Engineer: The target is a GNAT family acetyltransferase from Pseudomonas, and the site is a mostly helical surface bordered by strand and loop residues.

Target sequence: MEAPEVLVLQASYTNPVHADAIGFVLNEYSMDAMGAGRPISADTRQQLAIELAKRSHAFSVLAFVSGEPVGLVNCFEGFSTFACRPLVNIHDVAVISQYRGLGISQKMLAKVEEIARQRGCCKLTLEVLEGNDVAQGAYKKMGFDNYQLNPEMGRAMFWQKSL

Starting 90-residue minibinder: MSKEERLKKRFKELIEELREVLGEPGDEEIELIIEDPDGEEHVFSRSKEFLQSKPGVSYRIYKIVTEIESIAEELGIPYPRITLKPRKRR

Co-folded model of the target and the binder:
Amino acid sequence: MEAPEVLVLQASYTNPVHADAIGFVLNEYSMDAMGAGRPISADTRQQLAIELAKRSHAFSVLAFVSGEPVGLVNCFEGFSTFACRPLVNIHDVAVISQYRGLGISQKMLAKVEEIARQRGCCKLTLEVLEGNDVAQGAYKKMGFDNYQLNPEMGRAMFWQKSL
Amino acid sequence: MSKEERLKKRFKELIEELREVLGEPGDEEIELIIEDPDGEEHVFSRSKEFLQSKPGVSYRIYKIVTEIESIAEELGIPYPRITLKPRKRR
């Protein structure tokens, strides 16, 4: 009957409970049908929070229900040159499958927005796959839209080169 | 007692803890395979539905496996392996 109480907080990368939670949620998400369909490596799970802690521009938000970690958002502060102000790029948004549909990702992203405003950021950015209509719809309801520096030139594309 | 002897004892305690949580091995979607310090292989398996039906159990297993991985690193034995089988159909 009652919706569970959700605790949302900014993670401390040196807190062992938070470090374990980050590895756990990311691993659960990776094993899910929406992820890669397999676990992440033990090395990655053990080292991720340590590596994030070394980066002053990294922060994460965790969600807990009854002491169980159920959600994770990993973020990196960037910079908008044209605005001359920082921004937050949202890299991962993960909710373990049995807790989806309860508004947990919305609560976590609201916390990310709060942190971004406290840092003086001018915007939040994220990448979402063109074919992922569900995620696109959810993000649009939260106020995200396509990035277009010059609308006449179209939408920005995200490209990579392996090193 | 040496550090190595203490680590081997703790490893075996964690194996017993996993057995209490997961019960008898089966042929389910998720397999966890662990080689202990004596070279014995332990197999645990459960369905995704089983793990999802018990609040906090996946997180408890995760913490146990993480401690096993730490000990395995110090003892120079392989990490536990997790295998995902295709979803069964009727």

How are edits to the binder judged?

Analyst: Each round is compared with the template, the best design so far. All structures and outcomes are computed, and none has been confirmed by experiment.

Engineer: What does Ser70→Asp, in the binder's third helix, do?

Analyst: It ranks about the same, so the template stays. Serine has no stable target contact, and aspartate only grazes target Gln46.

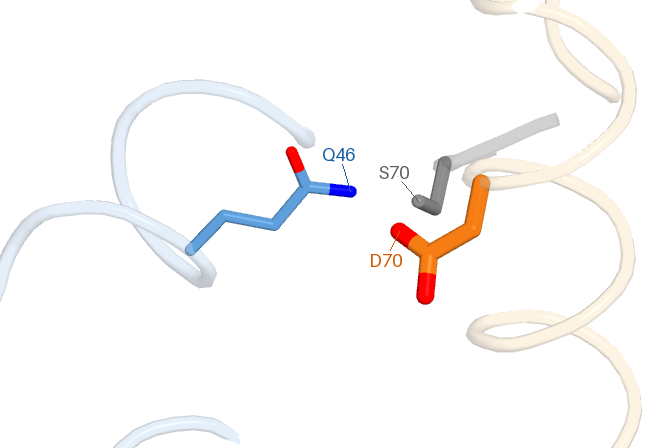
Ser70→Asp beside target Gln46, with the old side chain gray, the new one orange and target residues blue. Throughout, dashed lines are the polar contacts of just the one model drawn; the discussion ignores those that don't recur across predictions.

Engineer: And Ser70→Asp with Tyr59→Trp, in the same helix?

Analyst: The pair ranks higher and becomes the template. Tyrosine rests against target Phe24 and Pro69, while the larger tryptophan also reaches Asp20, Ala21 and Glu68. Binder Lys48 gains a salt bridge to target Asp32. Since Asp70 alone is neutral, the broader ring probably explains the gain.

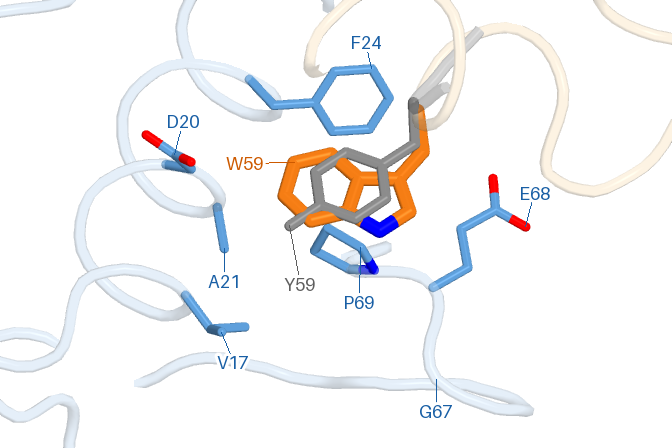
Tyr59→Trp among target Asp20, Ala21, Phe24, Glu68 and Pro69.

Engineer: What about Pro55→Ile in a loop, with Ile82→Ala in the third strand?

Analyst: A large predicted loss. Ile55 gains packing around target Phe24, Ile96 and Tyr99, but the short Ala82 loses target Pro39, and the Lys48 salt bridge disappears. Either edit could be responsible.

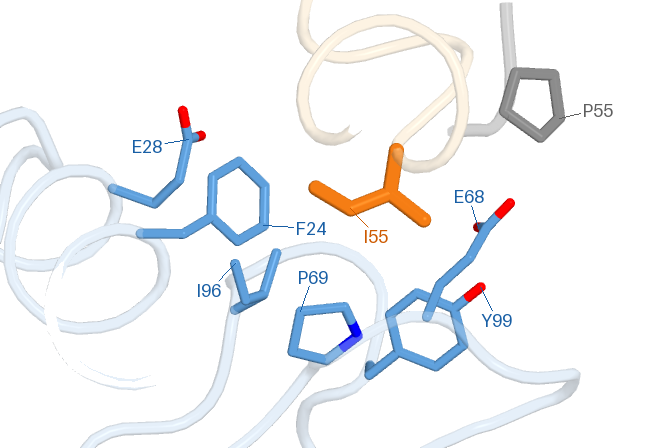
Pro55→Ile near target Phe24, Ile96 and Tyr99, with the old binder overlaid on the new pose.

Engineer: How does Trp59→Met fare?

Analyst: It ranks far lower. The binder sits differently, with methionine against target Val134 and Gly137. A flexible chain apparently cannot hold the original site as the flat ring does.

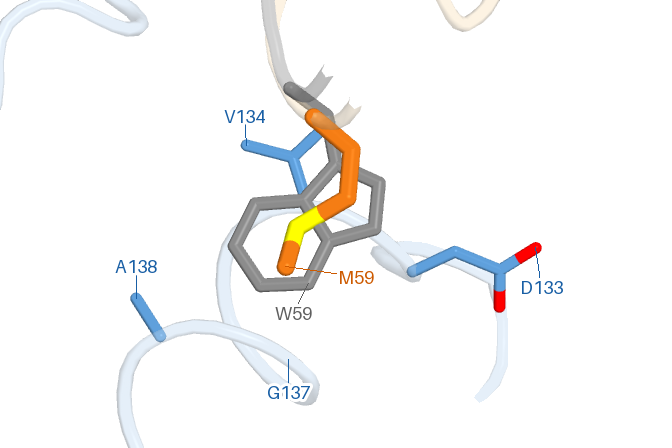
Trp59→Met near target Val134 and Gly137, with the old binder overlaid on the new pose.

Engineer: And Tyr62→Arg, one helical turn along?

Analyst: It is predicted to bind far worse. Tyrosine lies against target Asp20, Gly23, Phe24 and Arg45 and hydrogen-bonds to the Phe24 backbone. With arginine, the binder cannot be placed reliably, perhaps because it loses aromatic packing and brings positive charge near target Arg45.

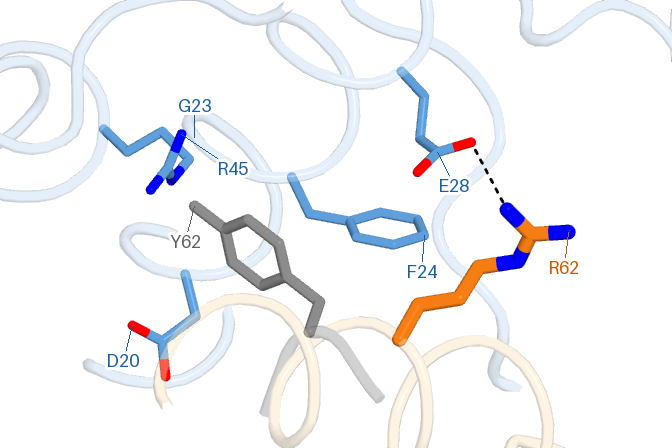
Tyr62→Arg beside target Asp20, Gly23, Phe24 and Arg45.

Engineer: What happens with Trp59→Lys?

Analyst: The modelled interaction gets much weaker, and no dependable binding position emerges. A charged, flexible chain probably covers target Phe24 and Pro69 poorly, despite the acidic residues nearby.

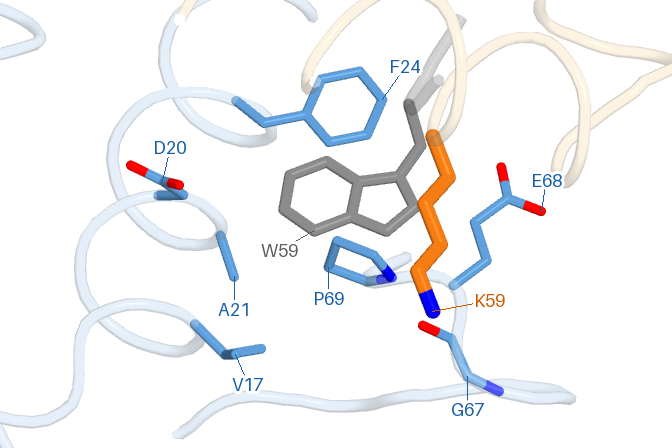
Trp59→Lys overlaid on the earlier pose, near target Phe24, Glu68 and Pro69.

Engineer: And Trp59→Tyr with Tyr62→His?

Analyst: That ranks lower. Tyr59 keeps target Phe24, Glu68 and Pro69 but loses Asp20 and Ala21. His62 hydrogen-bonds to target Asp20 but gives up Gly23 and Arg45. The smaller rings seem to cover too little, though their effects cannot be separated.

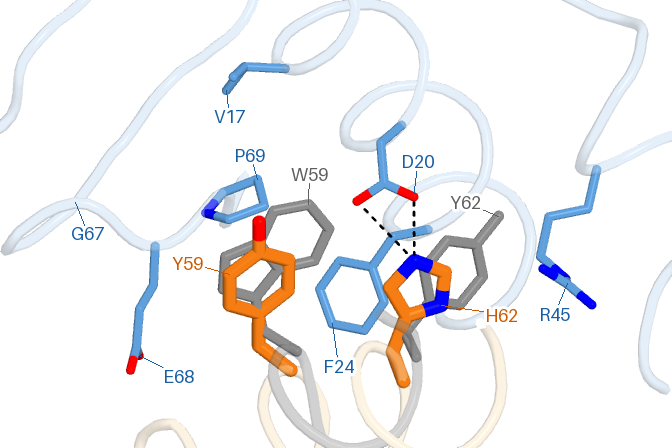
Trp59→Tyr and Tyr62→His among target Asp20, Phe24, Arg45 and Pro69.

Engineer: What does Gly56→Pro do, in the loop before that helix?

Analyst: It is predicted to diminish binding sharply. Glycine's backbone hydrogen bond to target Glu68 gives way to simple packing, and links to target Asp32 and Ser97 vanish elsewhere. Proline lacks an amide hydrogen and restricts the backbone, and either could matter.

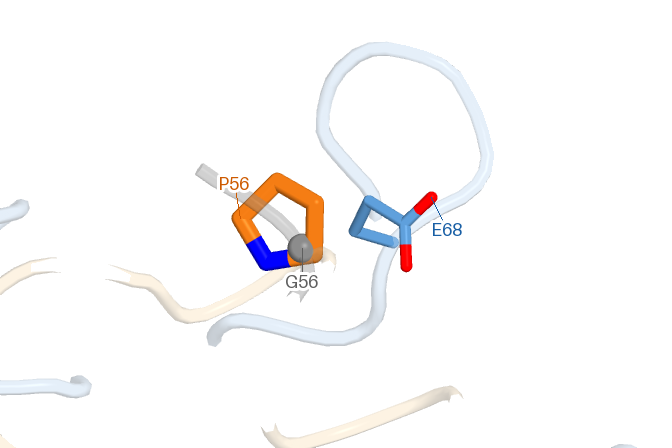
Gly56→Pro beside target Glu68.

Engineer: How about Glu69→Ser, in the third helix?

Analyst: A predicted gain, making this the template. Glutamate forms a salt bridge with target Arg45 and a hydrogen bond to Gln46, whereas serine only brushes them. However, binder Thr66 now meets target Asp20, Asp70 hydrogen-bonds to target Gln46, and binder Pro80 gains a backbone hydrogen bond to target Arg45. The shorter side chain may let its neighbours settle closer.

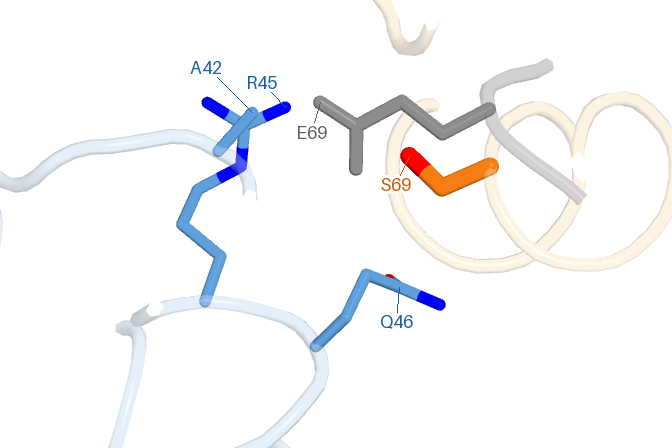
Glu69→Ser near target Ala42, Arg45 and Gln46.

Engineer: What about Tyr79→Phe in a loop, with Ile82→Val and Leu84→Pro in the following strand?

Analyst: Together they rank far lower. In the template, these positions touch target Ala42 and Gln46, Pro39 and Arg45, and Met31, respectively. The binder shifts, and of those contacts only a faint one with Gln46 survives. Proline may distort the strand, but no edit is isolated.

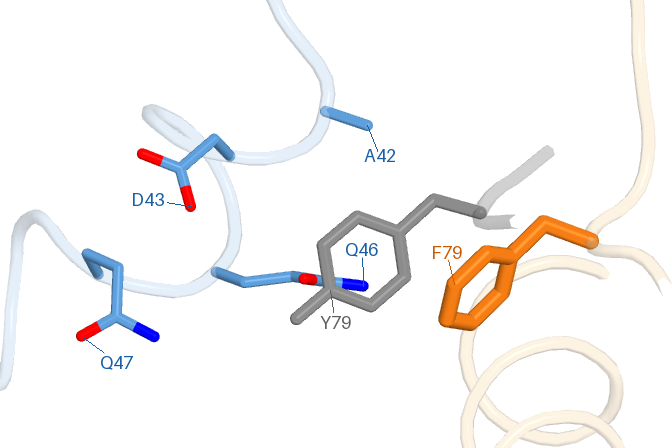
Tyr79→Phe near target Ala42 and Gln46.

Engineer: And Ser69→Pro?

Analyst: Predicted binding is much worse, with no trustworthy placement. Serine's contact with target Arg45 and Gln46 is light, so the likelier cause is proline disrupting the helix.

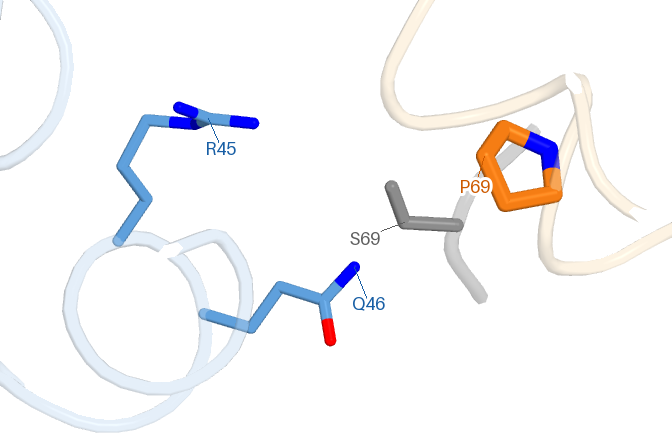
Ser69→Pro beside target Arg45 and Gln46.

Engineer: What comes of Thr66→Asn in that helix, with Leu84→Ile?

Analyst: The modelled interaction gets weaker. Asn66 trades packing against target Asp20 for a hydrogen bond, while Ile84 keeps target Met31 and adds Arg38 and Pro39. These contacts do not explain the loss.

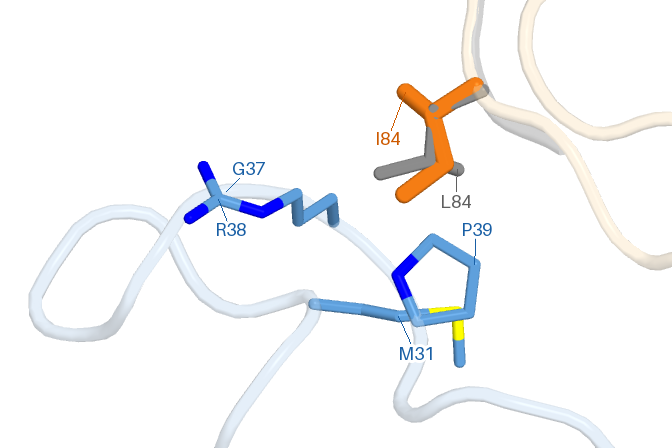
Leu84→Ile near target Met31, Arg38 and Pro39.

Engineer: And Gln52→Glu in the second helix, with Val57→Leu and Ile61→Val in the third?

Analyst: They are predicted to boost binding, and all enter the template. Position 52 exchanges a hydrogen bond to target Ser97 for packing against Gln98. Positions 57 and 61 have no lasting target contact before or after. They might adjust the binder's own packing, but the cause is unclear.

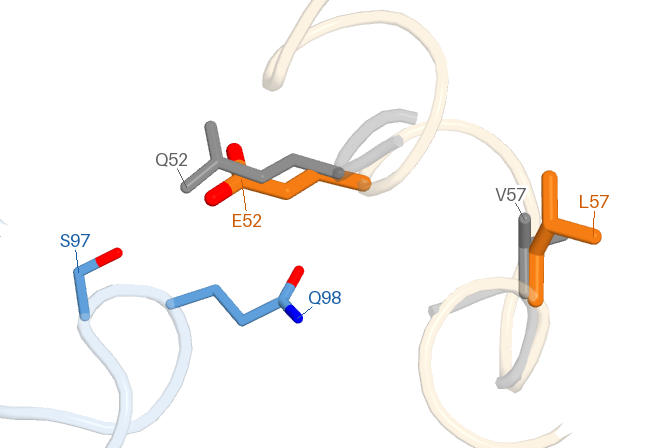
Gln52→Glu and Val57→Leu, with target Ser97 and Gln98.

Engineer: What about Tyr62→Thr, with Arg81→Glu and Leu84→Tyr in the third strand?

Analyst: That round ranks far lower and yields no reliable complex. Removing the ring from target Gly23 and Phe24 is a plausible cause. Still, Leu84 touches target Met31 in the template, and even Arg81, with no consistent target contact, cannot be excluded.

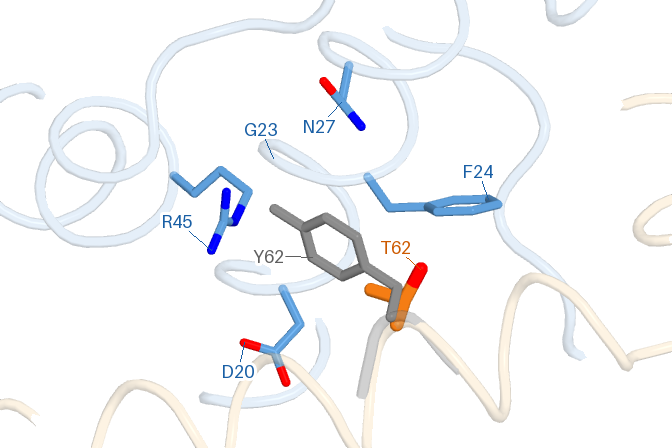
Tyr62→Thr overlaid on the earlier pose, near target Gly23, Phe24 and Arg45.

Engineer: How do Trp59→Lys, Tyr62→Trp and Thr66→Asp fare?

Analyst: The predicted loss is large, and the binder's placement is uncertain. All three original residues touch target Asp20, which Asp66 might repel. Lys59 already gives a large loss alone, so it may suffice here.

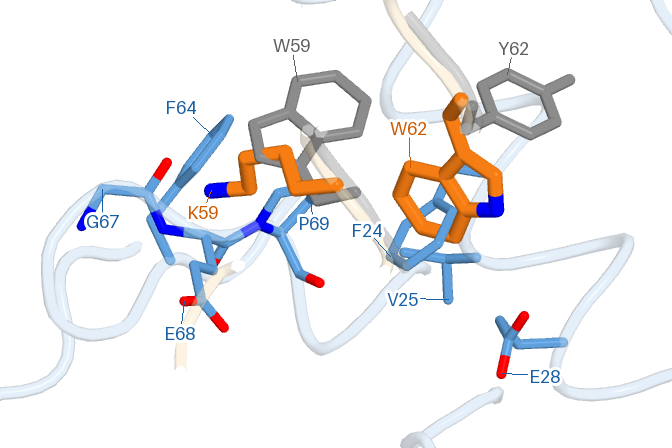
Tyr62→Trp and Trp59→Lys overlaid on the earlier pose, near target Phe24, Glu68 and Pro69.

Engineer: And Tyr62→Trp with Tyr79→Lys?

Analyst: This pair is predicted to bind far worse. Trp62 reaches target Asn27 and hydrogen-bonds to the Asp20 backbone, while Lys79 keeps target Gln46 but loses Ala42. Binder Thr66, Ser69 and Pro80 also lose contacts. The bulkier ring may displace its neighbours, or Tyr79's ring may be missed.

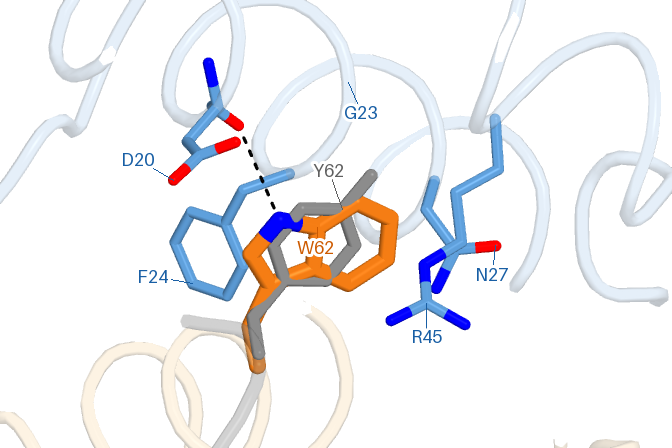
Tyr62→Trp among target Asp20, Phe24, Asn27 and Arg45.

Engineer: What about Lys48→Leu, in the second helix, with Trp59→Phe?

Analyst: It ranks far lower, with no convincing arrangement on the target. Leucine cannot reproduce lysine's salt bridge to target Asp32 or its hydrogen bond to Ser97, and phenylalanine offers less surface than tryptophan. Both may contribute.

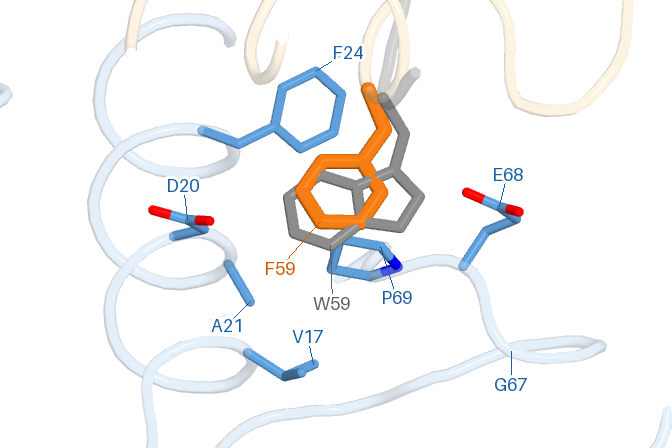
Trp59→Phe near target Asp20, Phe24 and Pro69.

Engineer: Which design is best overall?

Analyst: The one carrying Gln52→Glu, Val57→Leu, Tyr59→Trp, Ile61→Val, Glu69→Ser and Ser70→Asp. It ranks far higher than the start, and its interface is predicted with confidence.

Its sequence: MSKEERLKKRFKELIEELREVLGEPGDEEIELIIEDPDGEEHVFSRSKEFLESKPGLSWRVYKIVTEISDIAEELGIPYPRITLKPRKRR

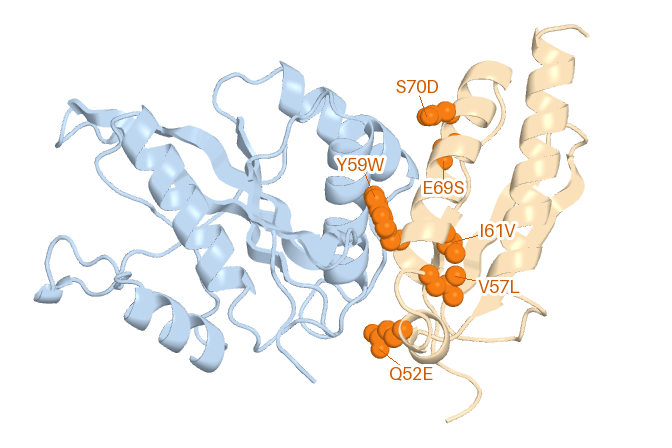
The final complex, with the target pale blue, the binder pale orange and side chains that differ from the start as orange spheres.

Engineer: So what does this target want from a binder?

Analyst: The predictions favor two aromatic residues on the third helix, around target Phe24. Position 59 does best with a broad tryptophan reaching from target Asp20 to Pro69, and position 62 with a tyrosine against target Gly23 and Arg45. Further along, a small serine at 69 is preferred to a salt-bridging glutamate, with Thr66 meeting target Asp20 and Asp70 hydrogen-bonding to target Gln46.

Around that centre, the favored design pairs positive Lys48 with target Asp32, and lays Tyr79, Ile82 and Leu84 against the nonpolar side chains of target Ala42, Pro39 and Met31. Those binder positions change only in combinations, so their individual importance is less certain.

The predictions argue against proline at 56 or 69, flexible or positively charged replacements for the central rings, and shrinking both rings together. Added contacts alone do not ensure a predicted gain, so check what the rest of the interface gives up.